Researcher: A glutamate sits among aromatic rings in this site on the AraC effector-binding domain-containing protein from Tessaracoccus.

The target is: MSDTLISSDAGWPEPALLEGEAIPTAVVRHDGVTVADLRDLFDSAYSKVALALGAQSNPPAGPAIAVYEGDVASTFSIEIGFPVDTALADPQDDIVGSELPPGPLAALTHIGPYDRLPDAWASLMGWLSTEGHTPGRRFGEIYVSEPGPDADPERLRTDLFVTLA

The starting 64-residue minibinder is: SNKYDRALDQLRDLVEEYIDDEEEKEELIDMLDEAKEEGDEETQRYVIWEVIHIFIYYIIRKNR

Predicted structure:
């Protein structure tokens, strides 16, 4: 049974290939940015998107997402926002319609603190190499259980995905 | 390695400016400095990605 990126209760405790349709998103998109921009990119994005979606009666249909293209250690593009049930027809100020990419994808669920996410990424990329797959250009994170003041970092769920070439 | 020097320097500046906890700030600065001084490209890329995720954690946590 194939699951989609935002509809799997169990997630993917081991790396898996997914098939499926693109999932519409509403995001702020930034091209040609560097890690110097990181704080400003994330700090206001989710509230800005959520406010715009509320004004259109099209509330977030799932957890917060970040989708990257390029090299985060150099220059990259990023989309920050939420999946939606109804694709955005028109841009609203900074908010544009985009998508979580269709399959084929590789996915892996990380349970734990965010500072160990690079280990999870290394596991996913290592698995792709062992299975003879080439990673594509887009990859992202779905923050299924967002951190909060009372959240146990060891229980945080983040789903990872990468397109296949 | 010079390939990631700019990213390491940029993250170091962000940590200095935006991490409030002095003990964690010092740990992150040491990690970035060590990666820059002694790390190969793969190590530097890993440390960059780790610090990026620590920032994402704090930003989301603070906005919750």
């Amino acid at each position: 049974m194939s699951d989609t990126l935002i509809s799997s209760d169990a997630g993917w405790p081991e790396p898996a290939l997914l098939e499926g349709e693109a999932i519409p998103t509403a995001v702020v998109r930034h091209d040609g940015v560097t890690v110097a921009d990181l704080r400003d990119l994330f700090d206001s994005a989710y509230s800005k998107v959520a406010l715009a979606l509320g004004a259109q009666s099209n509330p977030p249909a799932g957890p917060a997402i970040a989708v990257y293209e390029g090299d985060v250690a150099s220059t990259f593009s990023i989309e920050i926002g939420f999946p939606v049930d109804t694709a955005l027809a028109d841009p609203q100020d900074d908010i544009v319609g985009s998508e979580l990419p269709p399959g084929p994808l590789a996915a892996l669920t990380h349970i734990g603190p965010y500072d160990r996410l690079p280990d999870a990424w290394a596991s996913l990329m290592g698995w792709l190499s062992t299975e003879g797959h080439t990673p594509g250009r887009r990859f992202g994170e779905i923050y299924v259980s967002e951190p909060g003041p009372d959240a146990d970092p060891e229980r945080l769920r983040t789903d990872l995905f990468v397109t296949l070439a | 390695s010079n390939k990631y020097d700019r990213a390491l320097d940029q993250l170091r500046d962000l940590v200095e400016e935006y991490i409030d906890d002095e003990e964690e700030k010092e740990e992150l600065i040491d990690m970035l400095d060590e990666a820059k001084e002694e790390g190969d490209e793969e190590t530097q890329r890993y440390v960059i990605w780790e610090v990026i995720h620590i920032f994402i954690y704090y930003i989301i946590r603070k906005n919750r």

Modeller: All structures and binding effects here come from computational prediction, not experiment. Each variant modifies the incumbent, the best design so far, and is compared with it. Substitutions are in the binder, and the residues they touch are the target's.

Researcher: Glu50 lies against the like-charged Asp115, while Phe55 has no stable contact. How does Glu50→Leu with Phe55→Tyr bind?

Modeller: Far more weakly, by prediction. Leu50 meets Asp115 and Pro118, and Tyr55 meets Leu38 and Arg39. Binder Leu14 and Ile59 lose contacts nearby, perhaps through crowding.

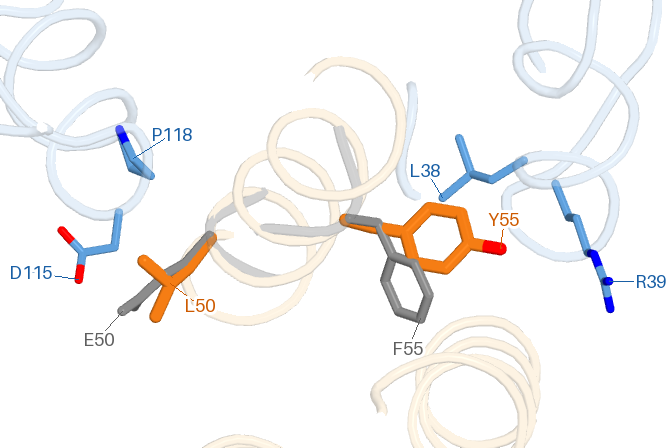
Glu50→Leu and Phe55→Tyr beside Leu38, Arg39, Asp115 and Pro118, with old side chains gray, new ones orange and target residues blue. The close-ups each come from a single predicted structure, whose polar contacts are dashed; the description keeps to bonds found in a majority of the models.

Researcher: Binder Tyr46 touches Pro118 and hydrogen-bonds to Asp119; Tyr57 rests on Tyr114, Pro147 and Leu156. Would Tyr46→Asn with Tyr57→Met loosen the hold?

Modeller: Yes, the predicted hold loosens greatly. Asn46 has no lasting partner, and Met57 touches Tyr114 and Tyr143. Losing either ring could be responsible.

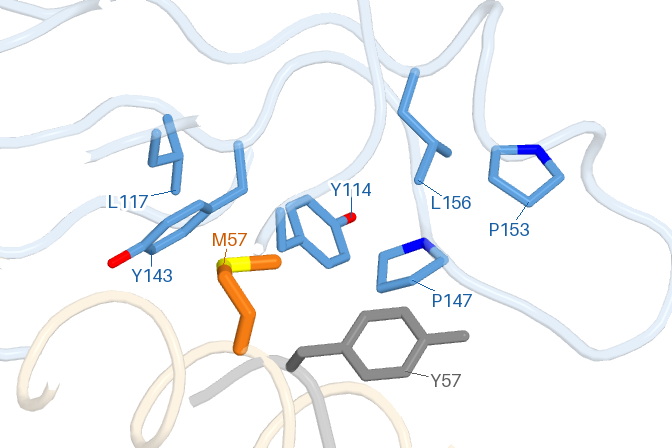
Tyr57→Met near target Tyr114, Tyr143, Pro147 and Leu156.

Researcher: Leu14 touches Ala36, Arg45 pairs with Asp71, and Trp49 nestles among Tyr68, Val72, Pro118 and Phe139. What do Leu14→Lys, Arg45→Tyr and Trp49→Leu do?

Modeller: They severely erode predicted binding. No reliable pose emerges, so blaming the lost salt bridge or packing remains a guess.

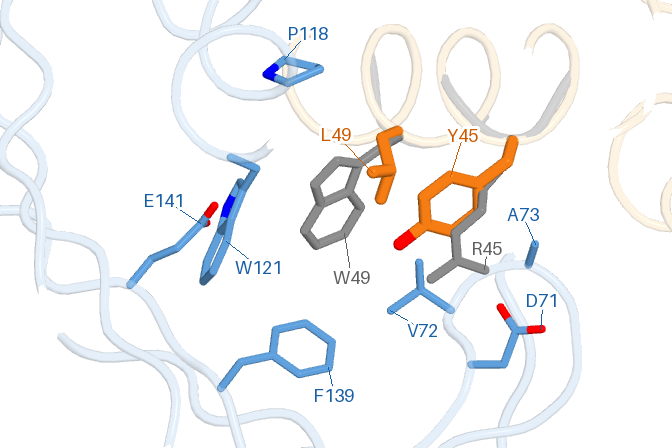
Trp49→Leu and Arg45→Tyr, overlaid on the earlier pose, near target Asp71, Val72 and Phe139.

Researcher: Ile56 sits against Phe42, Tyr114 and Tyr143. Is Ile56→Ser better, worse or equivalent?

Modeller: A far worse predicted binder, with no trustworthy placement. Small, polar serine probably cannot cover that aromatic patch.

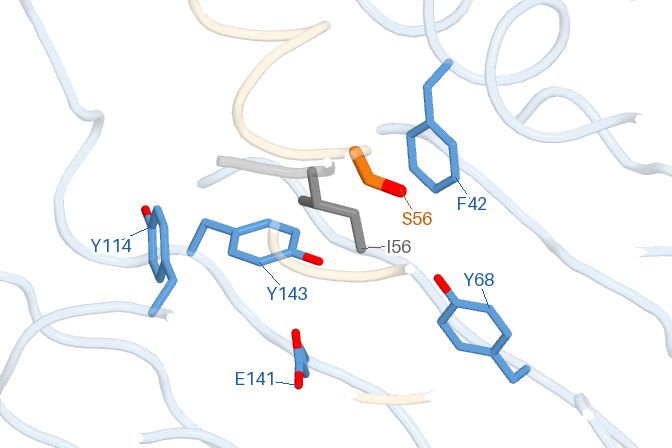
Ile56→Ser among target Phe42, Tyr114 and Tyr143.

Researcher: Binder Tyr46 contacts Pro118 and Asp119, and Ile54 touches Asp115. How does Tyr46→Ile with Ile54→Arg compare?

Modeller: It is predicted to bind more weakly. Arg54 still touches Asp115, but Ile46 loses contact, so the missing tyrosine hydrogen bond may matter.

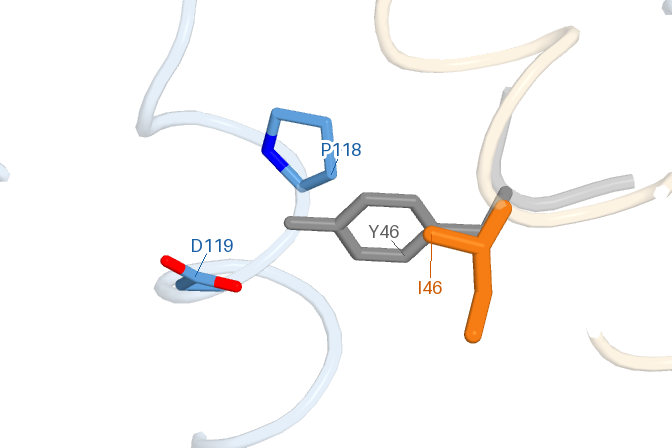
Binder Tyr46→Ile beside target Pro118 and Asp119.

Researcher: Leu11 touches Val35, Tyr57 lies by Tyr114 and Pro147, and Ile59 spans Arg39, Phe42 and Asp43. Would Leu11→Phe, Tyr57→Leu and Ile59→Asp weaken the grip?

Modeller: Yes, drastically in the prediction, leaving the pose uncertain. A carboxylate beside target Phe42 and Asp43 could be costly, though nothing isolates it.

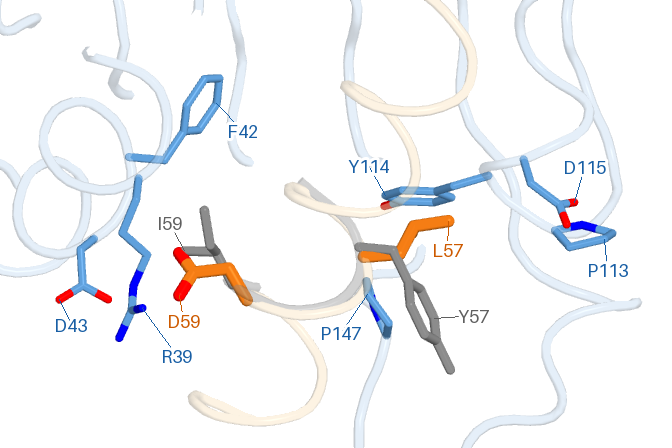
Ile59→Asp and Tyr57→Leu, overlaid on the earlier pose, near target Phe42, Asp43 and Tyr114.

Researcher: His53 touches Tyr114 and Leu117 and hydrogen-bonds to that glutamate, Glu141. Trp49 occupies the neighboring aromatic pocket. How does Trp49→Leu with His53→Ile change binding?

Modeller: It sharply erodes modelled binding, and no dependable pose remains. Isoleucine cannot supply histidine's hydrogen bond, which may contribute.

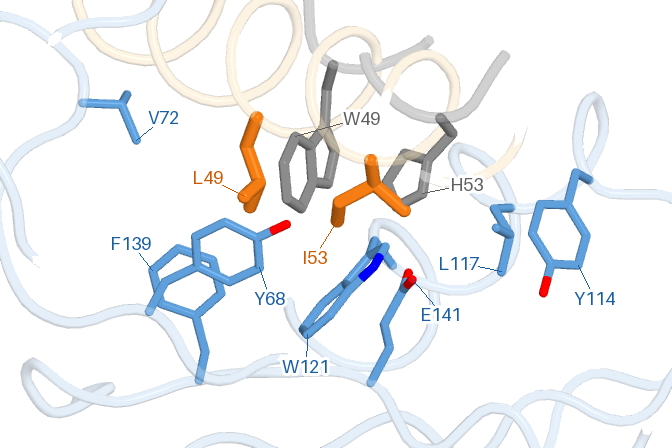
His53→Ile and Trp49→Leu near target Tyr68, Tyr114, Phe139 and Glu141.

Researcher: Evaluate Leu11→Phe, Trp49→Gln and Ile54→Lys, whose original residues meet Val35, the aromatic pocket and Asp115, respectively.

Modeller: A much worse binder, computationally. Without a credible pose, contacts cannot identify the cause.

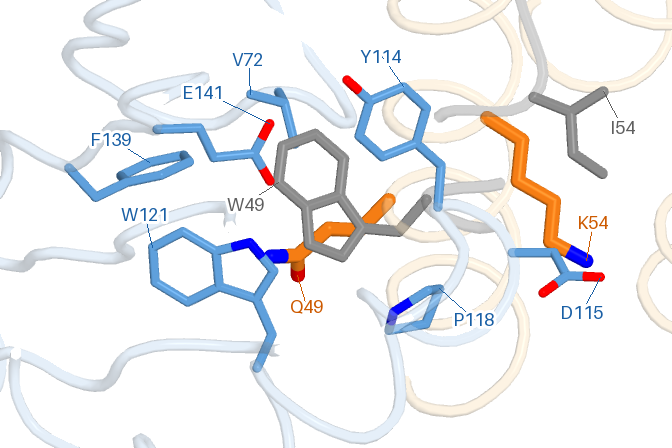
Trp49→Gln and Ile54→Lys near target Asp115, Trp121 and Phe139.

Researcher: How does Ile54→Val alone compare, at that Asp115 contact?

Modeller: It is expected to bind about as the incumbent does. Valine only grazes Asp115, suggesting that isoleucine's extra carbon adds little. The starting design stays.

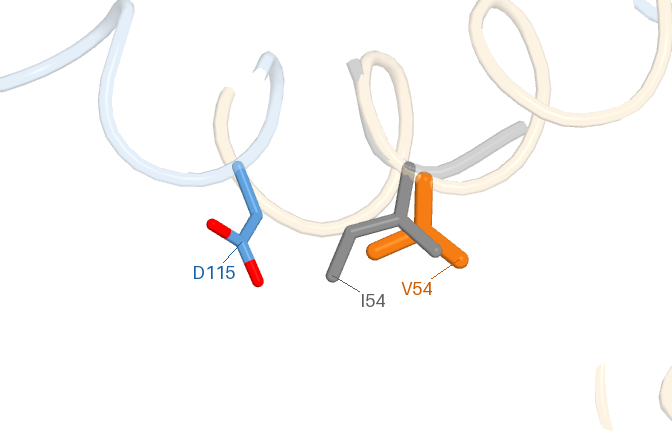
Ile54→Val beside target Asp115.

Researcher: Phe55 has no steady partner. Would Phe55→Leu loosen the hold?

Modeller: No, the predicted hold tightens, and this becomes the incumbent. Leu55 merely brushes Leu38, while binder Ile56 and Ile60 lose some packing, so the contacts do not explain the gain.

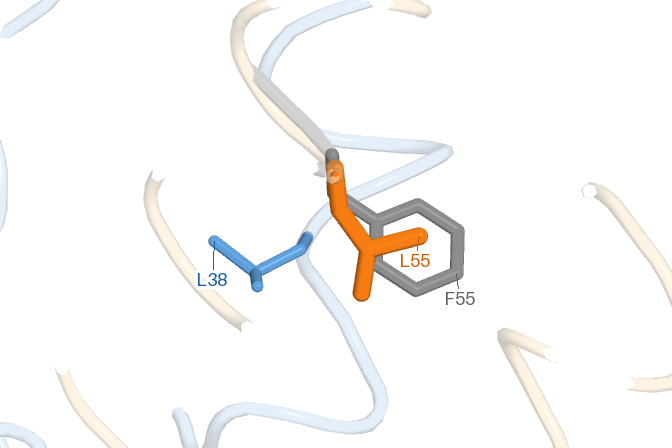
Phe55→Leu beside target Leu38.

Researcher: Ile52 touches Val35, Leu38 and Val72; Arg61 lies on Pro147 and Gly148. What does Ile52→Met with Arg61→His do?

Modeller: It erodes computed binding. Met52 trades Val35 for Tyr68, and His61 trades Pro147 for Pro149. Branched isoleucine may fit better, but either substitution could be responsible.

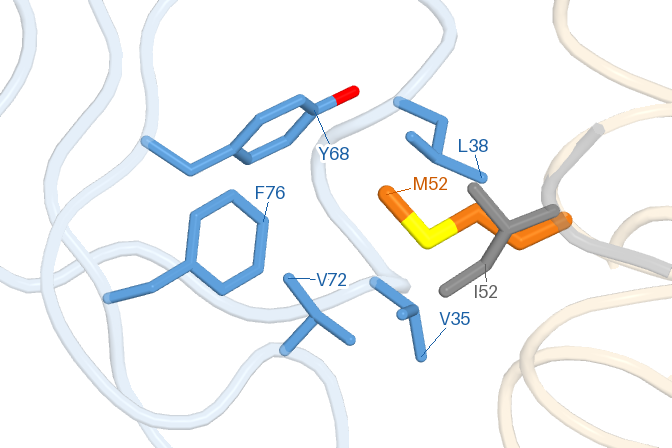
Ile52→Met among target Val35, Leu38, Tyr68 and Val72.

Researcher: Ile60 meets target Tyr46, Tyr143 and Pro147; Arg64 forms a salt bridge with Glu146 and touches Gly148. Your verdict on Ile60→Met with Arg64→Gln?

Modeller: A better predicted binder, and both are carried forward. Met60 keeps the same partners, and Gln64 touches Glu146 and Gly148 without the bridge. Flexible methionine may settle more comfortably against the rings, though its share is unknown.

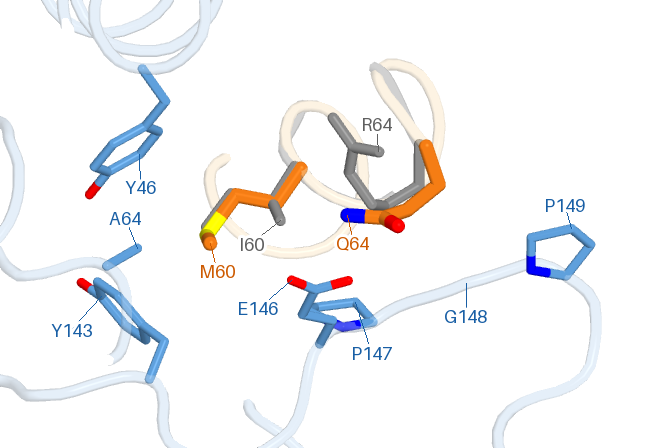
Ile60→Met and Arg64→Gln near target Tyr46, Tyr143, Glu146 and Pro147.

Researcher: Glu17 pairs with Arg39, Glu50 abuts Asp115, and Ile59 covers Arg39, Phe42 and Asp43. How does the Glu17→Trp, Glu50→Asp and Ile59→Ala variant bind?

Modeller: More weakly than the incumbent, by prediction. Trp17 finds no stable partner, Asp50 skims Asp115 and Pro118, and Ala59 no longer reaches Arg39. Releasing that target arginine may be the cost.

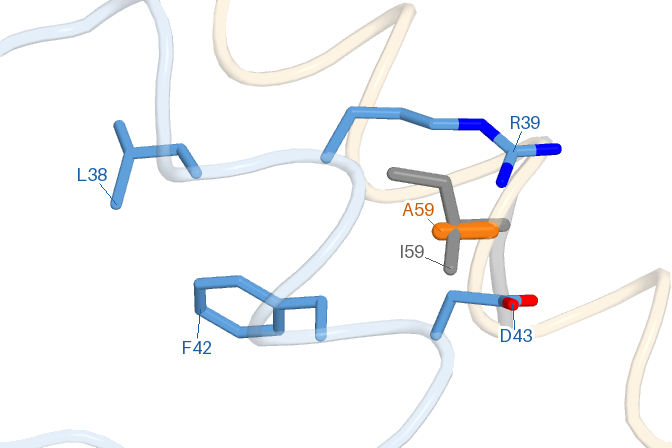
Ile59→Ala near target Arg39, Phe42 and Asp43.

Researcher: Binder Tyr46 bonds to Asp119, Glu50 faces Asp115, and Gln64 touches Glu146 and Gly148. Would Tyr46→Asn, Glu50→Val and Gln64→Glu loosen things?

Modeller: Yes, the modelled hold is far looser, with no convincing pose. Tyrosine loss and repulsion from target Glu146 are both plausible causes.

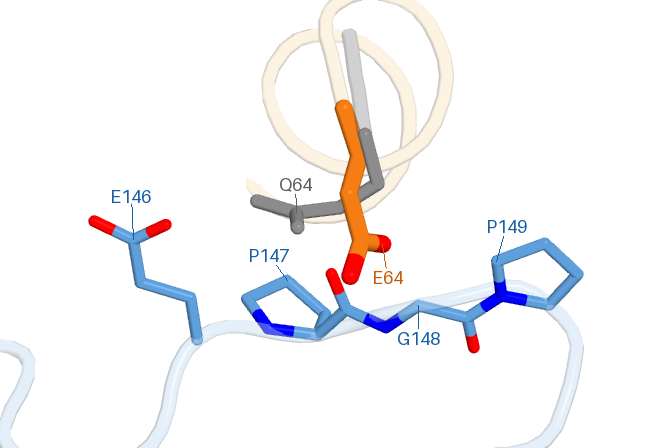
Gln64→Glu beside target Glu146, Pro147, Gly148 and Pro149.

Researcher: From those same Asp119 and Asp115 contacts, and with Arg61 on Gly148, what do Tyr46→Lys, Glu50→Lys and Arg61→Leu change?

Modeller: They leave predicted binding about as is, so the incumbent stays. Lys46 loses contact, Lys50 grazes Asp115 and Pro118, and Leu61 covers Pro147, Gly148 and Pro149. Gains and losses may cancel.

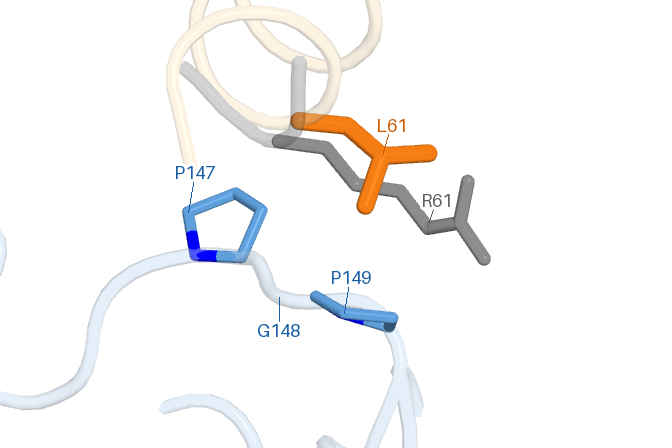
Arg61→Leu against target Pro147, Gly148 and Pro149.

Researcher: Tyr4 touches Ala73, with Glu50 still on Asp115 and Arg61 on Gly148. Evaluate Tyr4→Glu, Glu50→Lys and Arg61→Leu.

Modeller: A better binder in the prediction, and all three are kept. Glu4 hardly reaches Ala73, but binder Lys3 and Arg45 gain salt bridges to Asp71. Lys50 touches Pro118 and hydrogen-bonds to Asp115's backbone, while Leu61 covers Pro147 through Pro149. Relieved repulsion and nonpolar packing probably help, this time with binder Tyr46 retained.

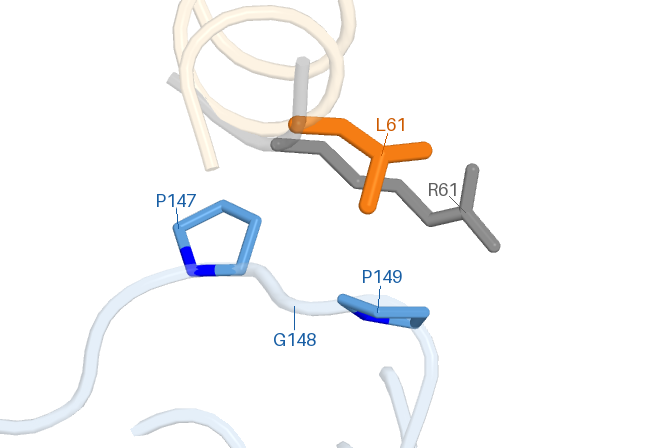
Arg61→Leu beside target Pro147, Gly148 and Pro149.

Researcher: Arg45 pairs with Asp71, Ile52 meets Val35, Leu38 and Val72, and Met60 touches target Tyr46, Tyr114, Tyr143 and Pro147. How do Arg45→Asp, Ile52→Phe and Met60→Glu compare?

Modeller: Expected binding is far weaker. Phe52 adds Tyr68, Phe76 and Phe139, but Asp45 only brushes Ala73, and Glu60 leaves the tyrosines for Phe42. Poorly placed charges or excess bulk may outweigh the added packing.

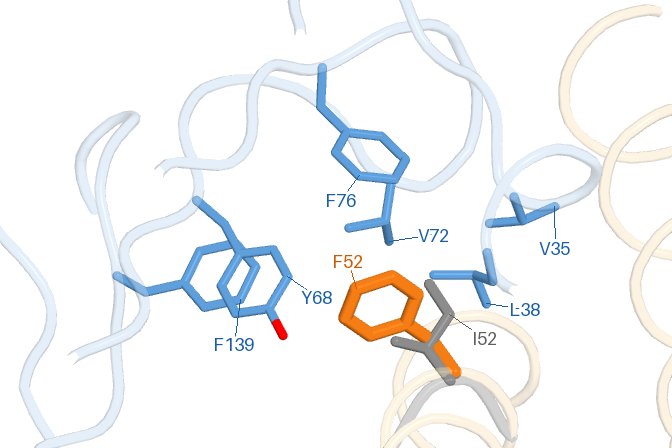
Ile52→Phe, with the old binder overlaid on the new pose, among target Leu38, Tyr68, Phe76 and Phe139.

Researcher: Trp49's pocket now includes Trp121. Leu61 and Gln64 cover Pro147 through Pro149, with Gln64 bonded to Pro147's backbone. Would Trp49→Leu, Leu61→Arg and Gln64→Arg loosen the hold?

Modeller: No, the predicted hold is roughly unchanged, and the incumbent stays. Leu49 keeps only Pro118, Arg61 keeps Gly148, and Arg64 skims the loop. The contacts do not explain this tolerance, but it cautions against blaming earlier losses on tryptophan removal alone.

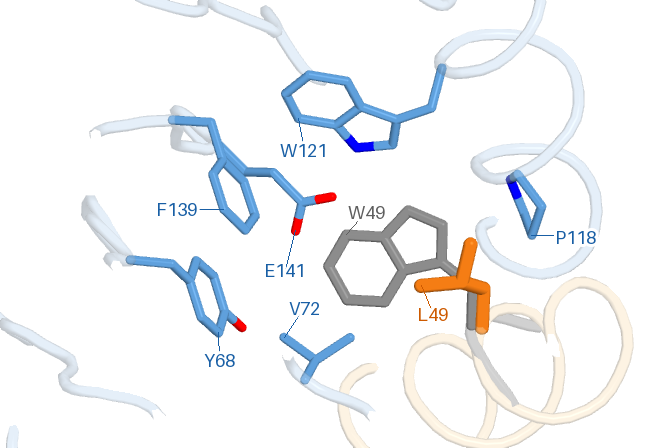
Trp49→Leu near target Tyr68, Pro118, Trp121 and Phe139.

Researcher: Glu24 in the binder's second helix and Glu41 in its third have no stable target contacts. What does Glu24→Lys with Glu41→Pro do?

Modeller: It leaves computed binding essentially as is, probably because neither new residue engages the target. Neither is kept.

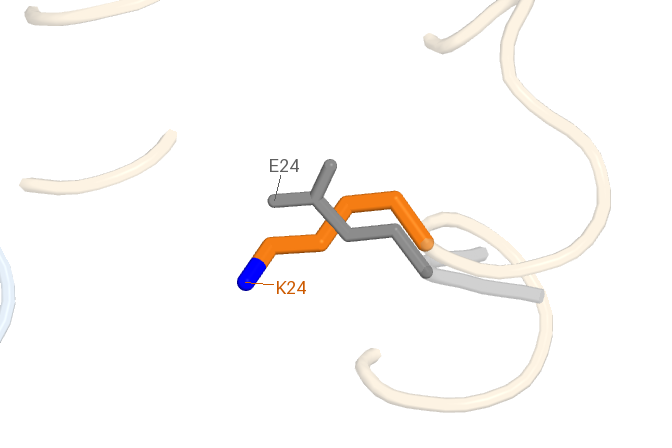
Glu24→Lys, with no target residue close enough to draw.

Researcher: Which design is best overall?

Modeller: The one carrying Tyr4→Glu, Glu50→Lys, Phe55→Leu, Ile60→Met, Arg61→Leu and Arg64→Gln. It is predicted to bind far better than the start, with a confidently modelled interface.

Its sequence is: SNKEDRALDQLRDLVEEYIDDEEEKEELIDMLDEAKEEGDEETQRYVIWKVIHILIYYIMLKNQ

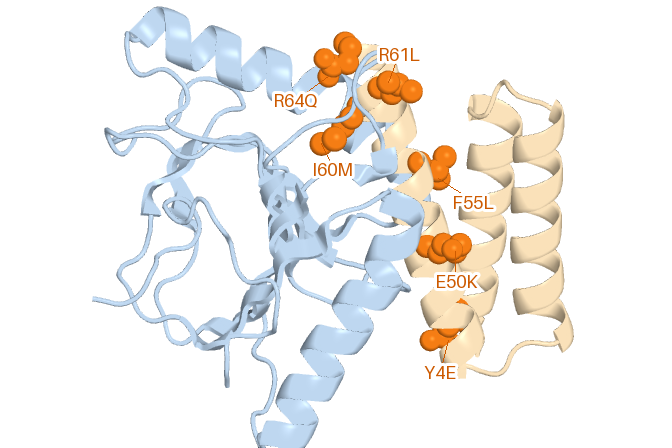
The final complex, with the target pale blue, the binder pale orange and side chains that differ from the start as orange spheres.

Researcher: What does this target want from a binder?

Modeller: The predictions favor a largely nonpolar face on the binder's third helix: Ile52 against Val35 and Leu38, Ile56 and Ile59 against Phe42, Tyr57 and Met60 against the tyrosines, and Leu61 on the proline-rich loop. Single substitutions support isoleucine over serine at 56 and leucine over phenylalanine at 55, while 54 tolerates valine. Trp49 fills the aromatic pocket, although leucine is tolerated there in one combination.

Around that face they favor matched polar partners, inferred from combined substitutions: His53 for target Glu141, binder Tyr46 for Asp119, Lys50 for Asp115, and Lys3 and Arg45 for Asp71. They disfavor a small polar residue at 56 and, less certainly, losing the tyrosine at 46 or placing acids at 45, 59, 60 or 64, where the target is already acidic or aromatic.